The starting design is a 65-residue minibinder that lays a strand and a helix against an acyl-CoA thioesterase from Alphaproteobacteria. Structures and binding outcomes alike are in silico predictions, not measurements.

Target sequence: MTQVPFIHSRHIKWGDTDAALIAYTVRFFDYCMEAIEDWFREVCETDWYVLNMDRKTGTPFVNVNMDFFAPLTPRHRLNTHVLIEKLGTASLSFCLKGMRSDDVQAFEARFTCCFVNNQKMTPLSIPDDIRQKIEGYIQSGGGV

Starting binder: DEERRLRFRLKDAPNFEAEVTESIEGGVRRIDITVKIPEGANPEDVFKVIRAALEFVLQDRRFRR

Modelled complex:
């Protein structure tokens, strides 16, 4: 059973750090992408590979906004809470809250994607099966 | 309470245009990236554009004063 809100947990690795021994800030984008990909798998029972290869559907991100509050080090696990900020006709907006294992919030981010026909990159309404799963997630407490 | 705005293109994805805004408000760094995706573009390139925009802004010395 999927926890609501979905939490993606990962360890911060030595290889993620710069000379100041904190995670390189661009890695926060990668952590968000990992969390969203696993959210699709757990909540929508699909992933980007299946969408693109089997359903000719892309979900490119058209806007990313990130607020950086505190550093991440290998002393921390990162727990990224994945919330849905907005469910539109073709667009889906995530709110991601990156929580350190010591209860300090490291980042907050908003990622907006648009569902598209992946050959023409033209907007596509979110497929009904996926929309229903997102709506269920929001109803269960996964919405902002 | 400074805001900086950039437009750039990647060599690997020259048809993409990204607009990046960086601001600091109350000690919080905020980065906003908006990408124009041309018709027929490869969706995988969008990830590259966004990541490259972040790397450029965060590493560009003109923005580290």
């Amino acid at each position: 059973m999927t926890q609501v809100p979905f939490i993606h947990s990962r360890h911060i690795k030595w290889g993620d750090t710069d000379a100041a021994l904190i995670a390189y800030t661009v890695r926060f984008f990668d952590y968000c992408m990992e969390a969203i990909e696993d959210w699709f798998r757990e909540v929508c029972e699909t992933d980007w590979y299946v969408l693109n290869m089997d359903r000719k559907t892309g979900t490119p991100f058209v806007n990313v906004n990130m607020d950086f509050f505190a550093p991440l080090t290998p002393r921390h696990r990162l727990n990224t809470h994945v919330l849905i900020e907005k469910l539109g006709t073709a667009s889906l907006s995530f709110c991601l809250k990156g929580m350190r294992s010591d209860d300090v919030q490291a980042f907050e981010a908003r990622f907006t994607c648009c569902f598209v026909n992946n050959q023409k990159m033209t907007p596509l309404s979110i497929p009904d099966d996926i929309r229903q799963k997102i709506e269920g997630y929001i109803q269960s407490g996964g919405g902002v | 309470d400074e805001e900086r705005r950039l437009r750039f293109r990647l060599k690997d994805a020259p048809n993409f245009e990204a607009e990046v805004t960086e601001s600091i408000e109350g000690g919080v760094r905020r980065i906003d990236i908006t990408v124009k995706i041309p018709e027929g573009a490869n969706p995988e390139d969008v990830f590259k554009v966004i990541r490259a925009a972040l790397e450029f802004v965060l590493q560009d010395r003109r923005f580290r004063r």

The binder's third strand pairs with the target's strand from Val62 to Phe68 through backbone hydrogen bonds. The binder's helix covers a largely hydrophobic patch that includes target Val26, Phe29 and Met33, and the loop between strand and helix reaches target Pro60 and Met121. Binder Arg30 and Arg51 form salt bridges with target Asp67 and Asp30, respectively. Each variant is made from the working design, the best so far, and compared with it. All mutations are in the binder.

## Val28Gly and Phe47Val

Predicted affinity following Val28Gly and Phe47Val is about unchanged. On the binder's strand, Gly28 gives up valine's contacts with target Asp67 and Phe69 and only grazes Phe68. In the helix, Val47 retains the contact with target Met33 and adds Phe29. Either both changes matter little or they offset each other. The starting design remains the working design.

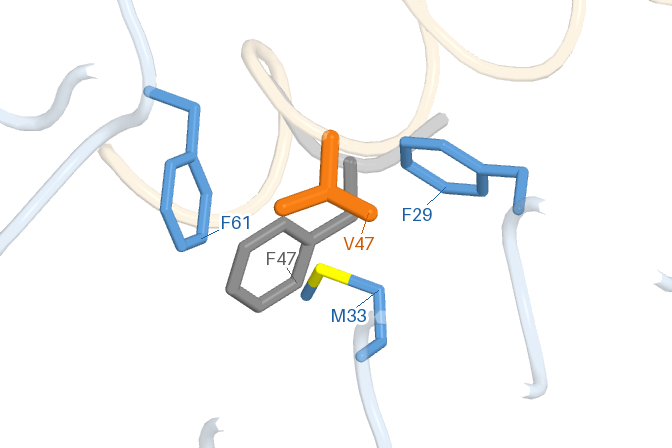
Phe47Val beside target Phe29, Met33 and Phe61, with the old side chain gray, the new one orange and target residues blue. Only one of the repeated predictions is pictured each time, with dashes for its possible hydrogen bonds; only those that persist from model to model count as bonds in the text.

## Arg29Leu

The Arg29Leu variant's predicted affinity for the target increases. Like arginine, this strand leucine hydrogen-bonds through its backbone to target Phe68 and rests against that residue. A nonpolar side chain plausibly suits an aromatic neighbor better than a charged one. Elsewhere, binder Arg62 gains a salt bridge with target Asp18, while binder Gly40 loses a backbone hydrogen bond to target Lys120. Leu29 is carried forward.

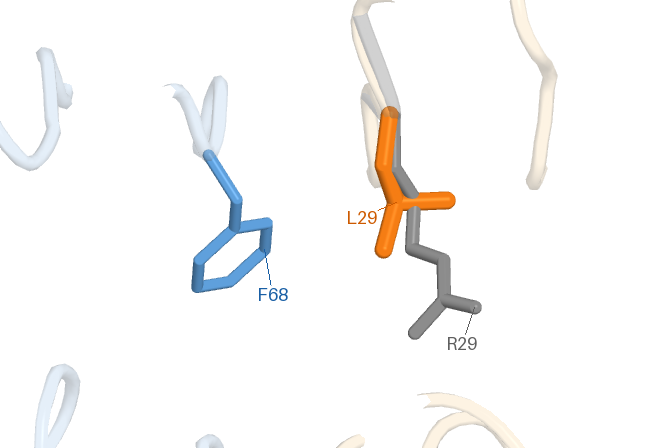
Arg29Leu next to target Phe68.

## Arg30Tyr, Leu54Ile and Leu58Ala

The variant with Arg30Tyr, Leu54Ile and Leu58Ala loses much of its predicted affinity, and no reliable placement on the target emerges. The mutations remove the strand's salt bridge to target Asp67 and alter two helix leucines that cover target Thr25, Val26 and Phe29. Weakening both parts of the interface at once may be too much, though the individual costs are unknown. The variant is discarded.

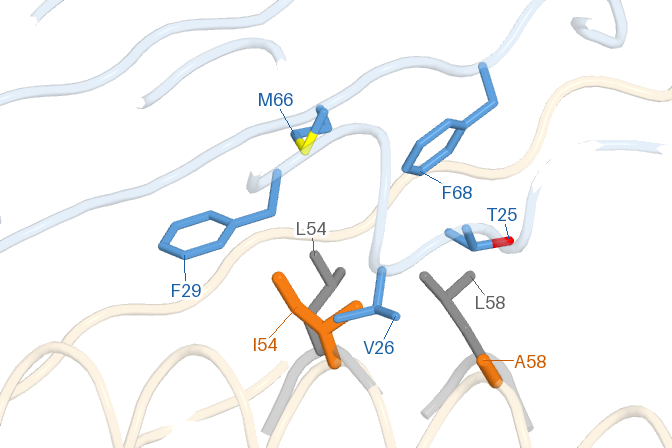
Leu54Ile and Leu58Ala with target Thr25, Val26, Phe29, Met66 and Phe68.

## Val28Tyr, Arg30Asn and Ile33His

With Val28Tyr, Arg30Asn and Ile33His, the variant is predicted to be a far worse binder than the working design. Its position on the target is uncertain, so only the old contacts can be read. All three sites lie on the pairing strand: Val28 touches target Asp67 and Phe69, Arg30 supplies the salt bridge, and the Ile33 backbone bonds to target Asn63 and Val64. Lost charge, added bulk or a polar histidine could each disturb the pairing. None is kept.

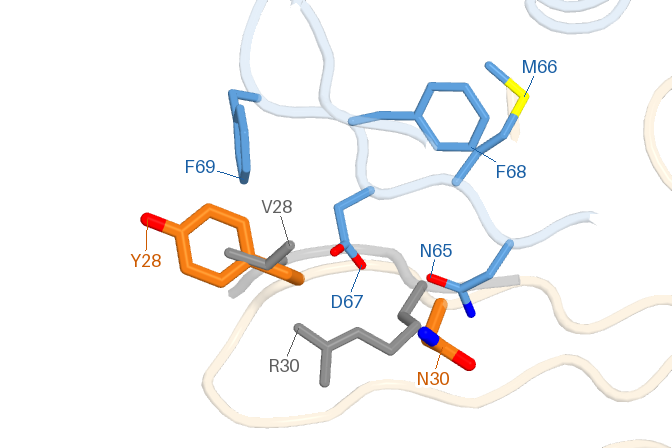
Arg30Asn and Val28Tyr along target Asn65 to Phe69.

## Val28Ile, Asp32Asn and Ile37Leu

Together, Val28Ile, Asp32Asn and Ile37Leu give a predicted improvement on the working design. On the strand, Ile28 keeps target Phe69 but leaves Asp67, and Asn32 keeps the hydrogen bond to target Asn63 but not Asn65. In the loop, Leu37 adds target Val62 to its neighbors Pro60 and Met121, which binder Phe16 now also touches. Fuller nonpolar packing around the loop is a reasonable explanation, although no single mutation can be credited. All three are adopted.

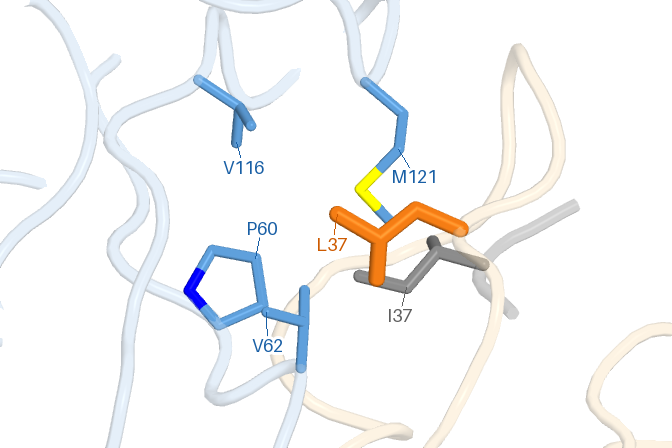
Ile37Leu among target Pro60, Val62, Val116 and Met121.

## Ile50Tyr and Arg62Lys

In the Ile50Tyr and Arg62Lys variant, predicted recognition of the target is poorer. Tyr50 retains the helix's contacts with target Phe29, Phe61 and Val64, and adds hydrogen bonds to the backbone of target Phe61, Val62 and Asn63. Lys62, in the binder's tail, loses a marginal contact with target Asp18. The new bonds may not repay the cost of burying a hydroxyl and a large ring beside the paired strands. The working design stands.

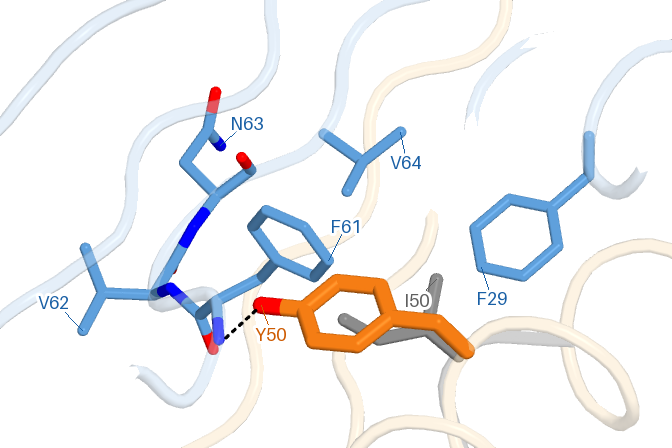
Ile50Tyr with target Phe29 and Phe61 to Val64.

## Pro43Ala

Predicted affinity following Pro43Ala turns out lower. At the start of the binder's helix, proline fits against target Pro60, Asn118 and Met121, whereas alanine merely brushes Met121. Binder Phe16 also loses Met121, although binder Ile28 reaches target Asp67. In this setting the smaller side chain seems to leave the patch underfilled, and proline stays.

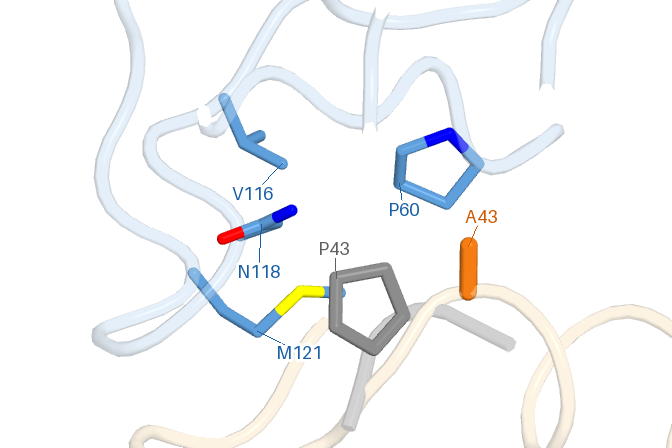
Pro43Ala near target Pro60, Val116, Asn118 and Met121.

## Leu37Glu

The Leu37Glu variant's predicted affinity falls sharply. Leucine nestles among target Pro60, Val62 and Met121, but glutamate holds no lasting contact. Binder Phe16 and Pro43 also lose target Met121 and Asn118, respectively. A carboxylate is costly to strip of water and finds no compensating charge among these nonpolar residues, which probably loosens the whole region. Leu37 is retained.

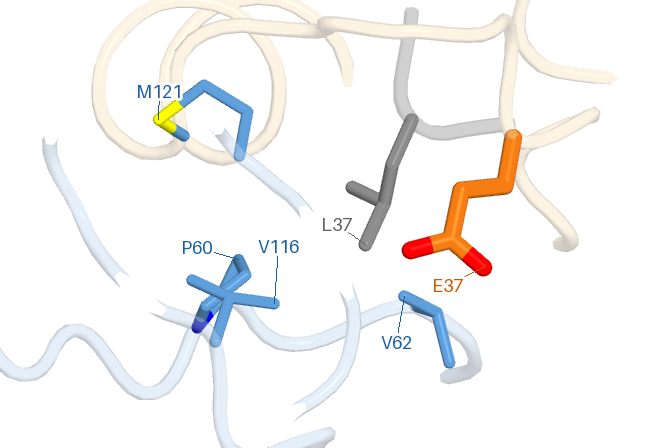
Leu37Glu with target Pro60, Val62, Val116 and Met121.

## Glu39Asp and Phe47Leu

The variant carrying Glu39Asp and Phe47Leu loses a great deal of predicted affinity. In the loop, the shorter Asp39 forfeits light contacts with target Lys120 and Met121. In the helix, Leu47 keeps target Met33 and trades Phe61 for Phe29. Binder Ala41 gains target Met121, but binder Phe16 loses it and Pro43 loses target Asn118. These modest shifts do not readily explain so large a drop. Neither mutation is kept.

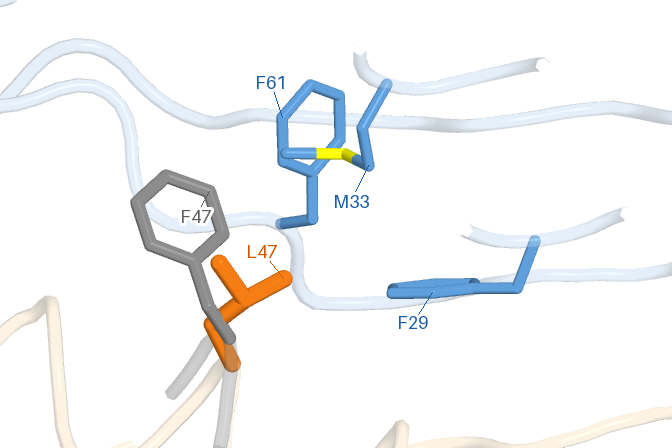
Phe47Leu beside target Phe29, Met33 and Phe61.

## Asn42Tyr and Val46Tyr

The Asn42Tyr and Val46Tyr variant is predicted to bind far worse than the working design. Tyr42, just before the helix, loses asparagine's faint contact with target Met121, while Tyr46 adds target Thr59 to Pro60. Despite some new contacts elsewhere, binder Phe16 and Leu37 both leave target Met121, and binder Pro43 leaves target Pro60. The added bulk appears to displace well-seated neighbors, and the variant is dropped.

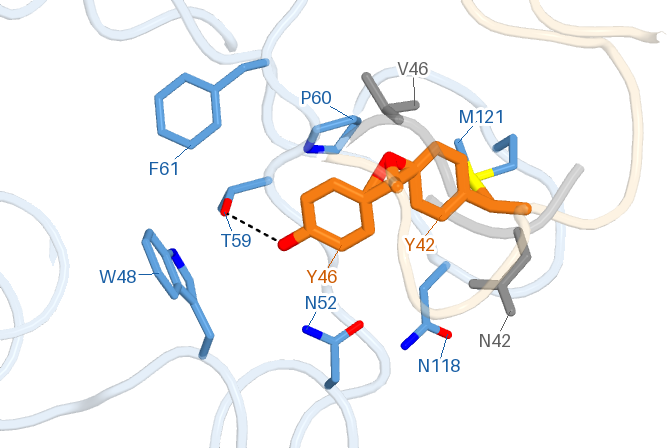
Val46Tyr and Asn42Tyr with target Trp48, Asn52, Thr59, Pro60, Phe61, Asn118 and Met121.

## Leu29Val

Leu29Val is a predicted regression from the working design. Valine keeps both the backbone hydrogen bond and the packing with target Phe68, so the contacts alone do not account for the result. Its shorter side chain may cover the ring less well, which would mean that shape counts here as well as hydrophobicity. Leucine stays.

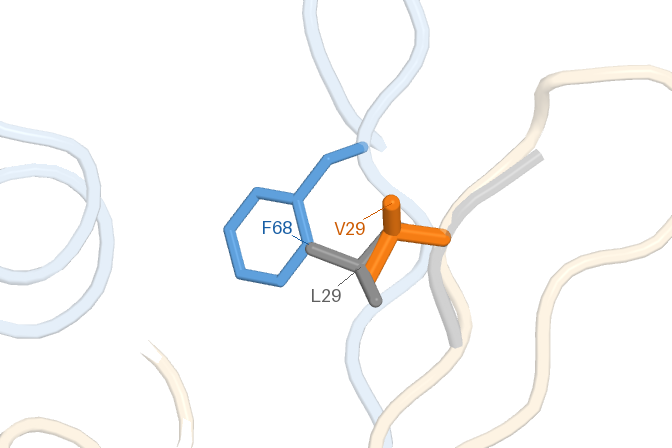
Leu29Val next to target Phe68.

## Leu29Tyr and Ile33Phe

With Leu29Tyr and Ile33Phe, predicted recognition is far poorer, and the complex has no trustworthy arrangement. Both original residues anchor the binder's strand, Leu29 at target Phe68 and Ile33 at target Asn63 and Val64. Aromatic rings may crowd the space that close backbone pairing requires, but either mutation could be responsible. Both are rejected.

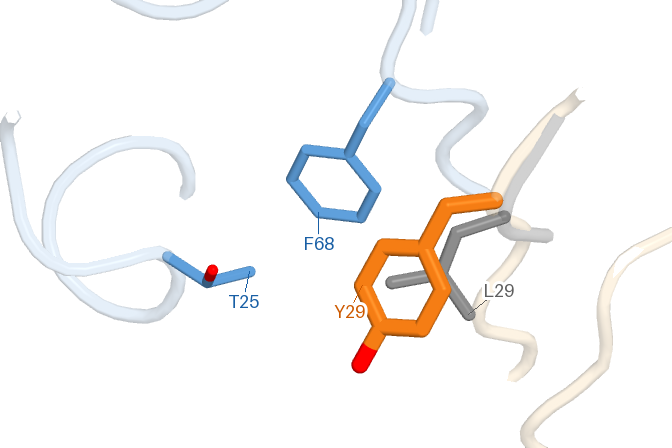
Leu29Tyr with target Thr25 and Phe68.

## Val20Leu, Ile31Val and Val57Asn

Predicted affinity following Val20Leu, Ile31Val and Val57Asn is much lower. Val31 preserves the strand's contacts with target Met66 and Phe68 and adds a hydrogen bond to Asn65. Positions 20, on the second strand, and 57, in the helix, have no stable target contact before or after. Yet binder Arg51 and Leu58 lose target Phe29 and Val26, respectively, suggesting that altered packing within the binder shifts its helix. The working design is unchanged.

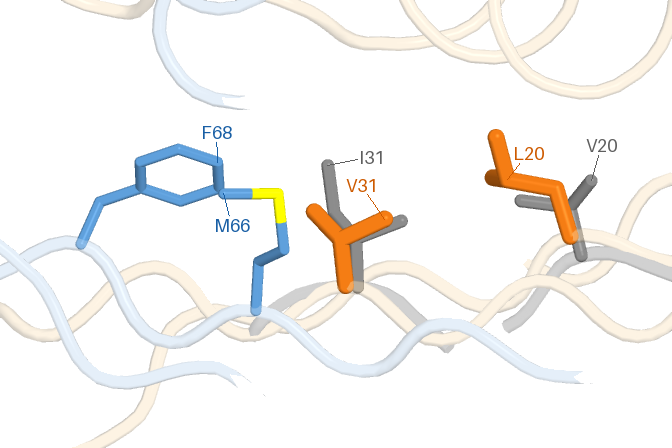
Ile31Val and Val20Leu with target Met66 and Phe68.

## Phe16Ile and Phe47Pro

The predicted affinity of the Phe16Ile and Phe47Pro variant rises. Both sites actually touch the target less: loop residue Ile16 leaves target Met121, and Pro47 only skims target Phe29 and Met33, where phenylalanine met Met33 and Phe61. Elsewhere, binder Ala41 gains target Met121, Arg51 settles against target Asp30, and Glu55 hydrogen-bonds to target Tyr24, while Pro43 loses target Pro60. The helix may seat better, though proline often strains helices and the cause is not isolated. Both mutations are carried forward.

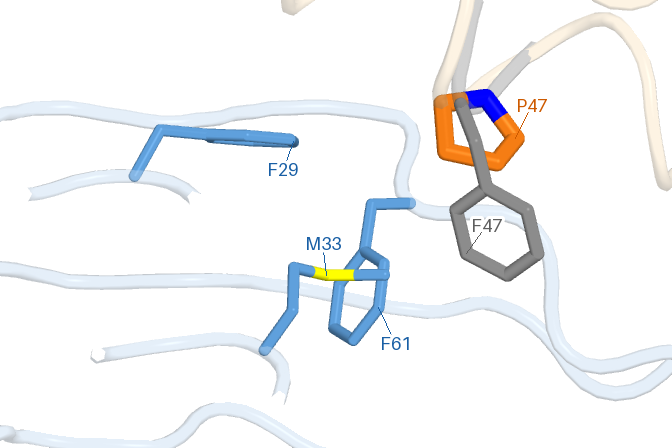
Phe47Pro beside target Phe29, Met33 and Phe61.

## Lys11Pro and Ile31Val

The variant with Lys11Pro and Ile31Val gains predicted affinity. Loop position 11 stays off the target, and Val31 keeps isoleucine's contacts with target Met66 and Phe68. Binder Phe63 now lies against target Ile22 and Phe68, and Pro43 regains target Pro60, while Ala41 leaves target Met121 and the hydrogen bonds to target Tyr24 disappear. Proline might stiffen its loop, or valine might make room for the tail. This variant becomes the working design, which also suggests that Ile31Val alone did not cause the earlier triple mutant's loss.

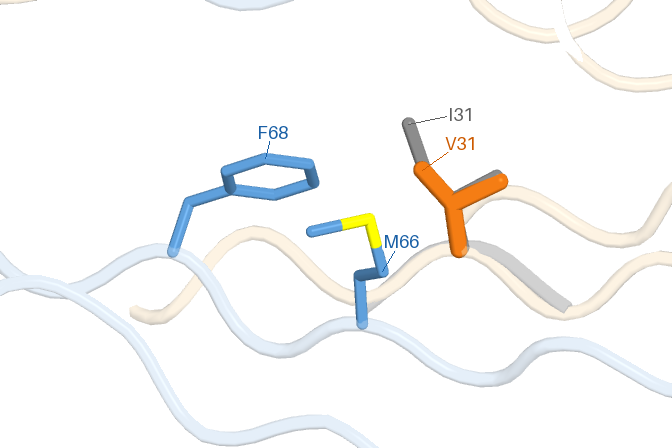
Ile31Val with target Met66 and Phe68.

## Phe8Leu and Pro43Ala

Combining Phe8Leu and Pro43Ala gives a worse predicted binder than the working design. Position 8, on the first strand, makes no persistent target contact with either side chain. Ala43 keeps target Met121 but loses Pro60 and Asn118, while binder Pro47 moves against target Met33. The cost could lie at the interface or within the binder's fold. Neither mutation is adopted.

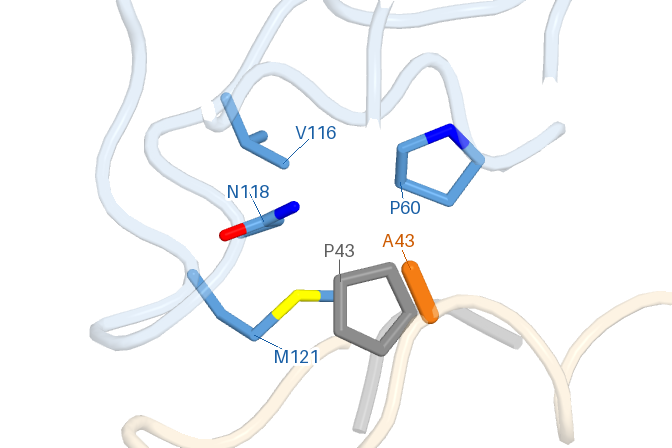
Pro43Ala near target Pro60, Val116, Asn118 and Met121.

## Ser23Thr, Phe56Ala and Leu58Glu

Ser23Thr, Phe56Ala and Leu58Glu together mark a predicted step back. Positions 23 and 56 remain clear of the target. Late in the helix, Glu58 hydrogen-bonds to target Thr25 and touches Tyr24, but gives up leucine's contacts with Val26 and Phe68 and approaches the like-charged Asp18. Binder Ile50 loses target Phe61 and Val64, and Asn32 loses its bond to target Asn63. New polar bonds seem a poor exchange for hydrophobic packing, although removing the Phe56 ring may also unsettle the binder. The variant is set aside.

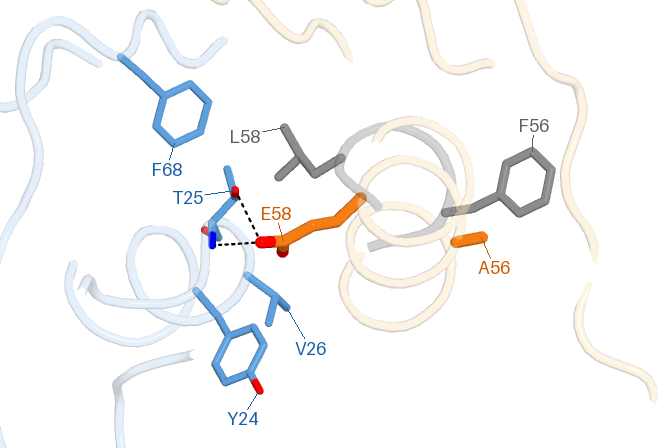
Leu58Glu and Phe56Ala with target Tyr24, Thr25, Val26 and Phe68.

## Pro43Ala in the current design

With Pro43Ala alone, predicted recognition about equals that of the working design. Alanine now keeps both target Pro60 and Met121, losing only Asn118. Its effect thus seems to depend on the surrounding design, since both earlier losses with this mutation left it out of reach of Pro60. The result also implicates Phe8Leu in the double mutant's decline. With no gain, proline remains.

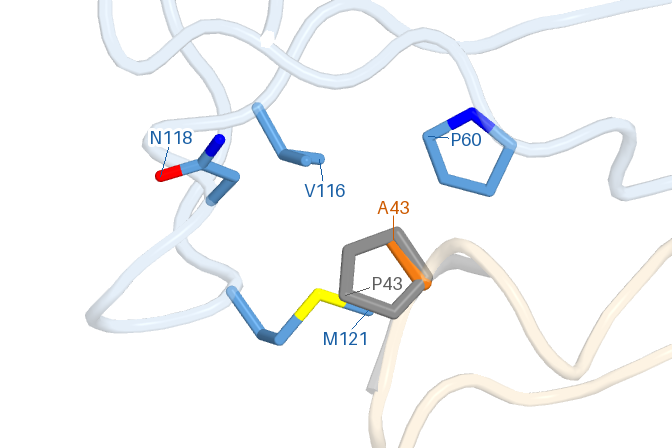
Pro43Ala near target Pro60, Val116, Asn118 and Met121.

## Lys36Thr

Predicted affinity following Lys36Thr is essentially unchanged. Neither side chain at this loop position engages the target, in keeping with a neutral result. Lysine is retained.

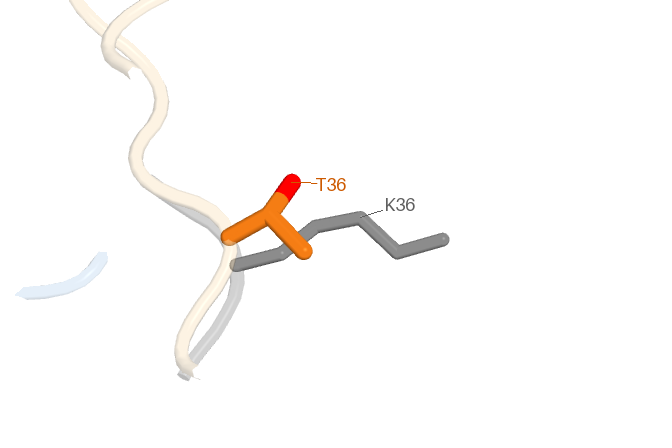
Lys36Thr, with no target residue close enough to be drawn.

## What the target favors

The best design overall is the variant that introduced Lys11Pro and Ile31Val, and it also carries Phe16Ile, Val28Ile, Arg29Leu, Asp32Asn, Ile37Leu and Phe47Pro. It is predicted to bind far better than the start, with a confidently modelled interface.

Final binder: DEERRLRFRLPDAPNIEAEVTESIEGGILRVNITVKLPEGANPEDVPKVIRAALEFVLQDRRFRR

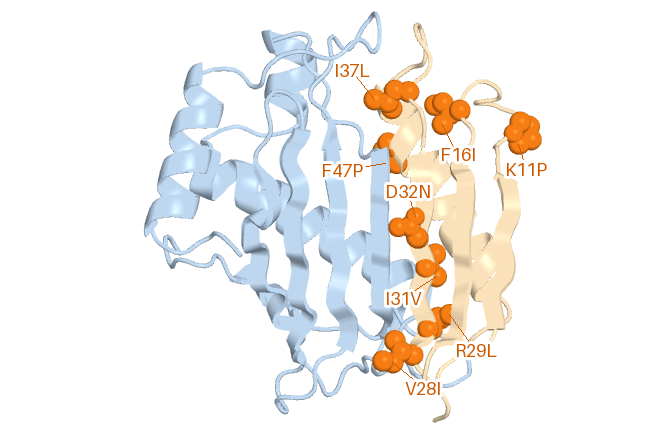
The final complex, with the target pale blue, the binder pale orange and side chains that differ from the start as orange spheres.

The predictions favor a binder strand whose residues 29, 31, 33 and 35 pair by their backbones with target Phe68, Met66, Val64 and Val62. These positions carry aliphatic side chains, with leucine preferred over arginine or valine at 29. Between them, binder Asn32 and Thr34 hydrogen-bond to target Asn63, and Arg30 meets target Asp67. Both variants that replace Arg30 fare badly, though each carries other mutations.

Around target Pro60 and Met121, the predictions favor leucine at binder position 37 and compact nonpolar residues at 43 and 46. Along the helix, they favor aliphatic Ile50, Leu54 and Leu58 over the patch around target Val26 and Phe29, with binder Arg51 paired to target Asp30. Position 47 needs no aromatic ring, and binder Phe63 adds a hydrophobic cap near target Ile22 and Phe68.

The clearest thing to avoid is a negative charge at position 37. Evidence from combined mutations also argues against glutamate at 58, bulky rings on the pairing strand or near the start of the helix, tyrosine at 50, and changes to hydrophobic residues such as Phe8 that may support the fold. Throughout, snug nonpolar packing around an intact strand pairing tends to do more for predicted affinity than extra hydrogen bonds.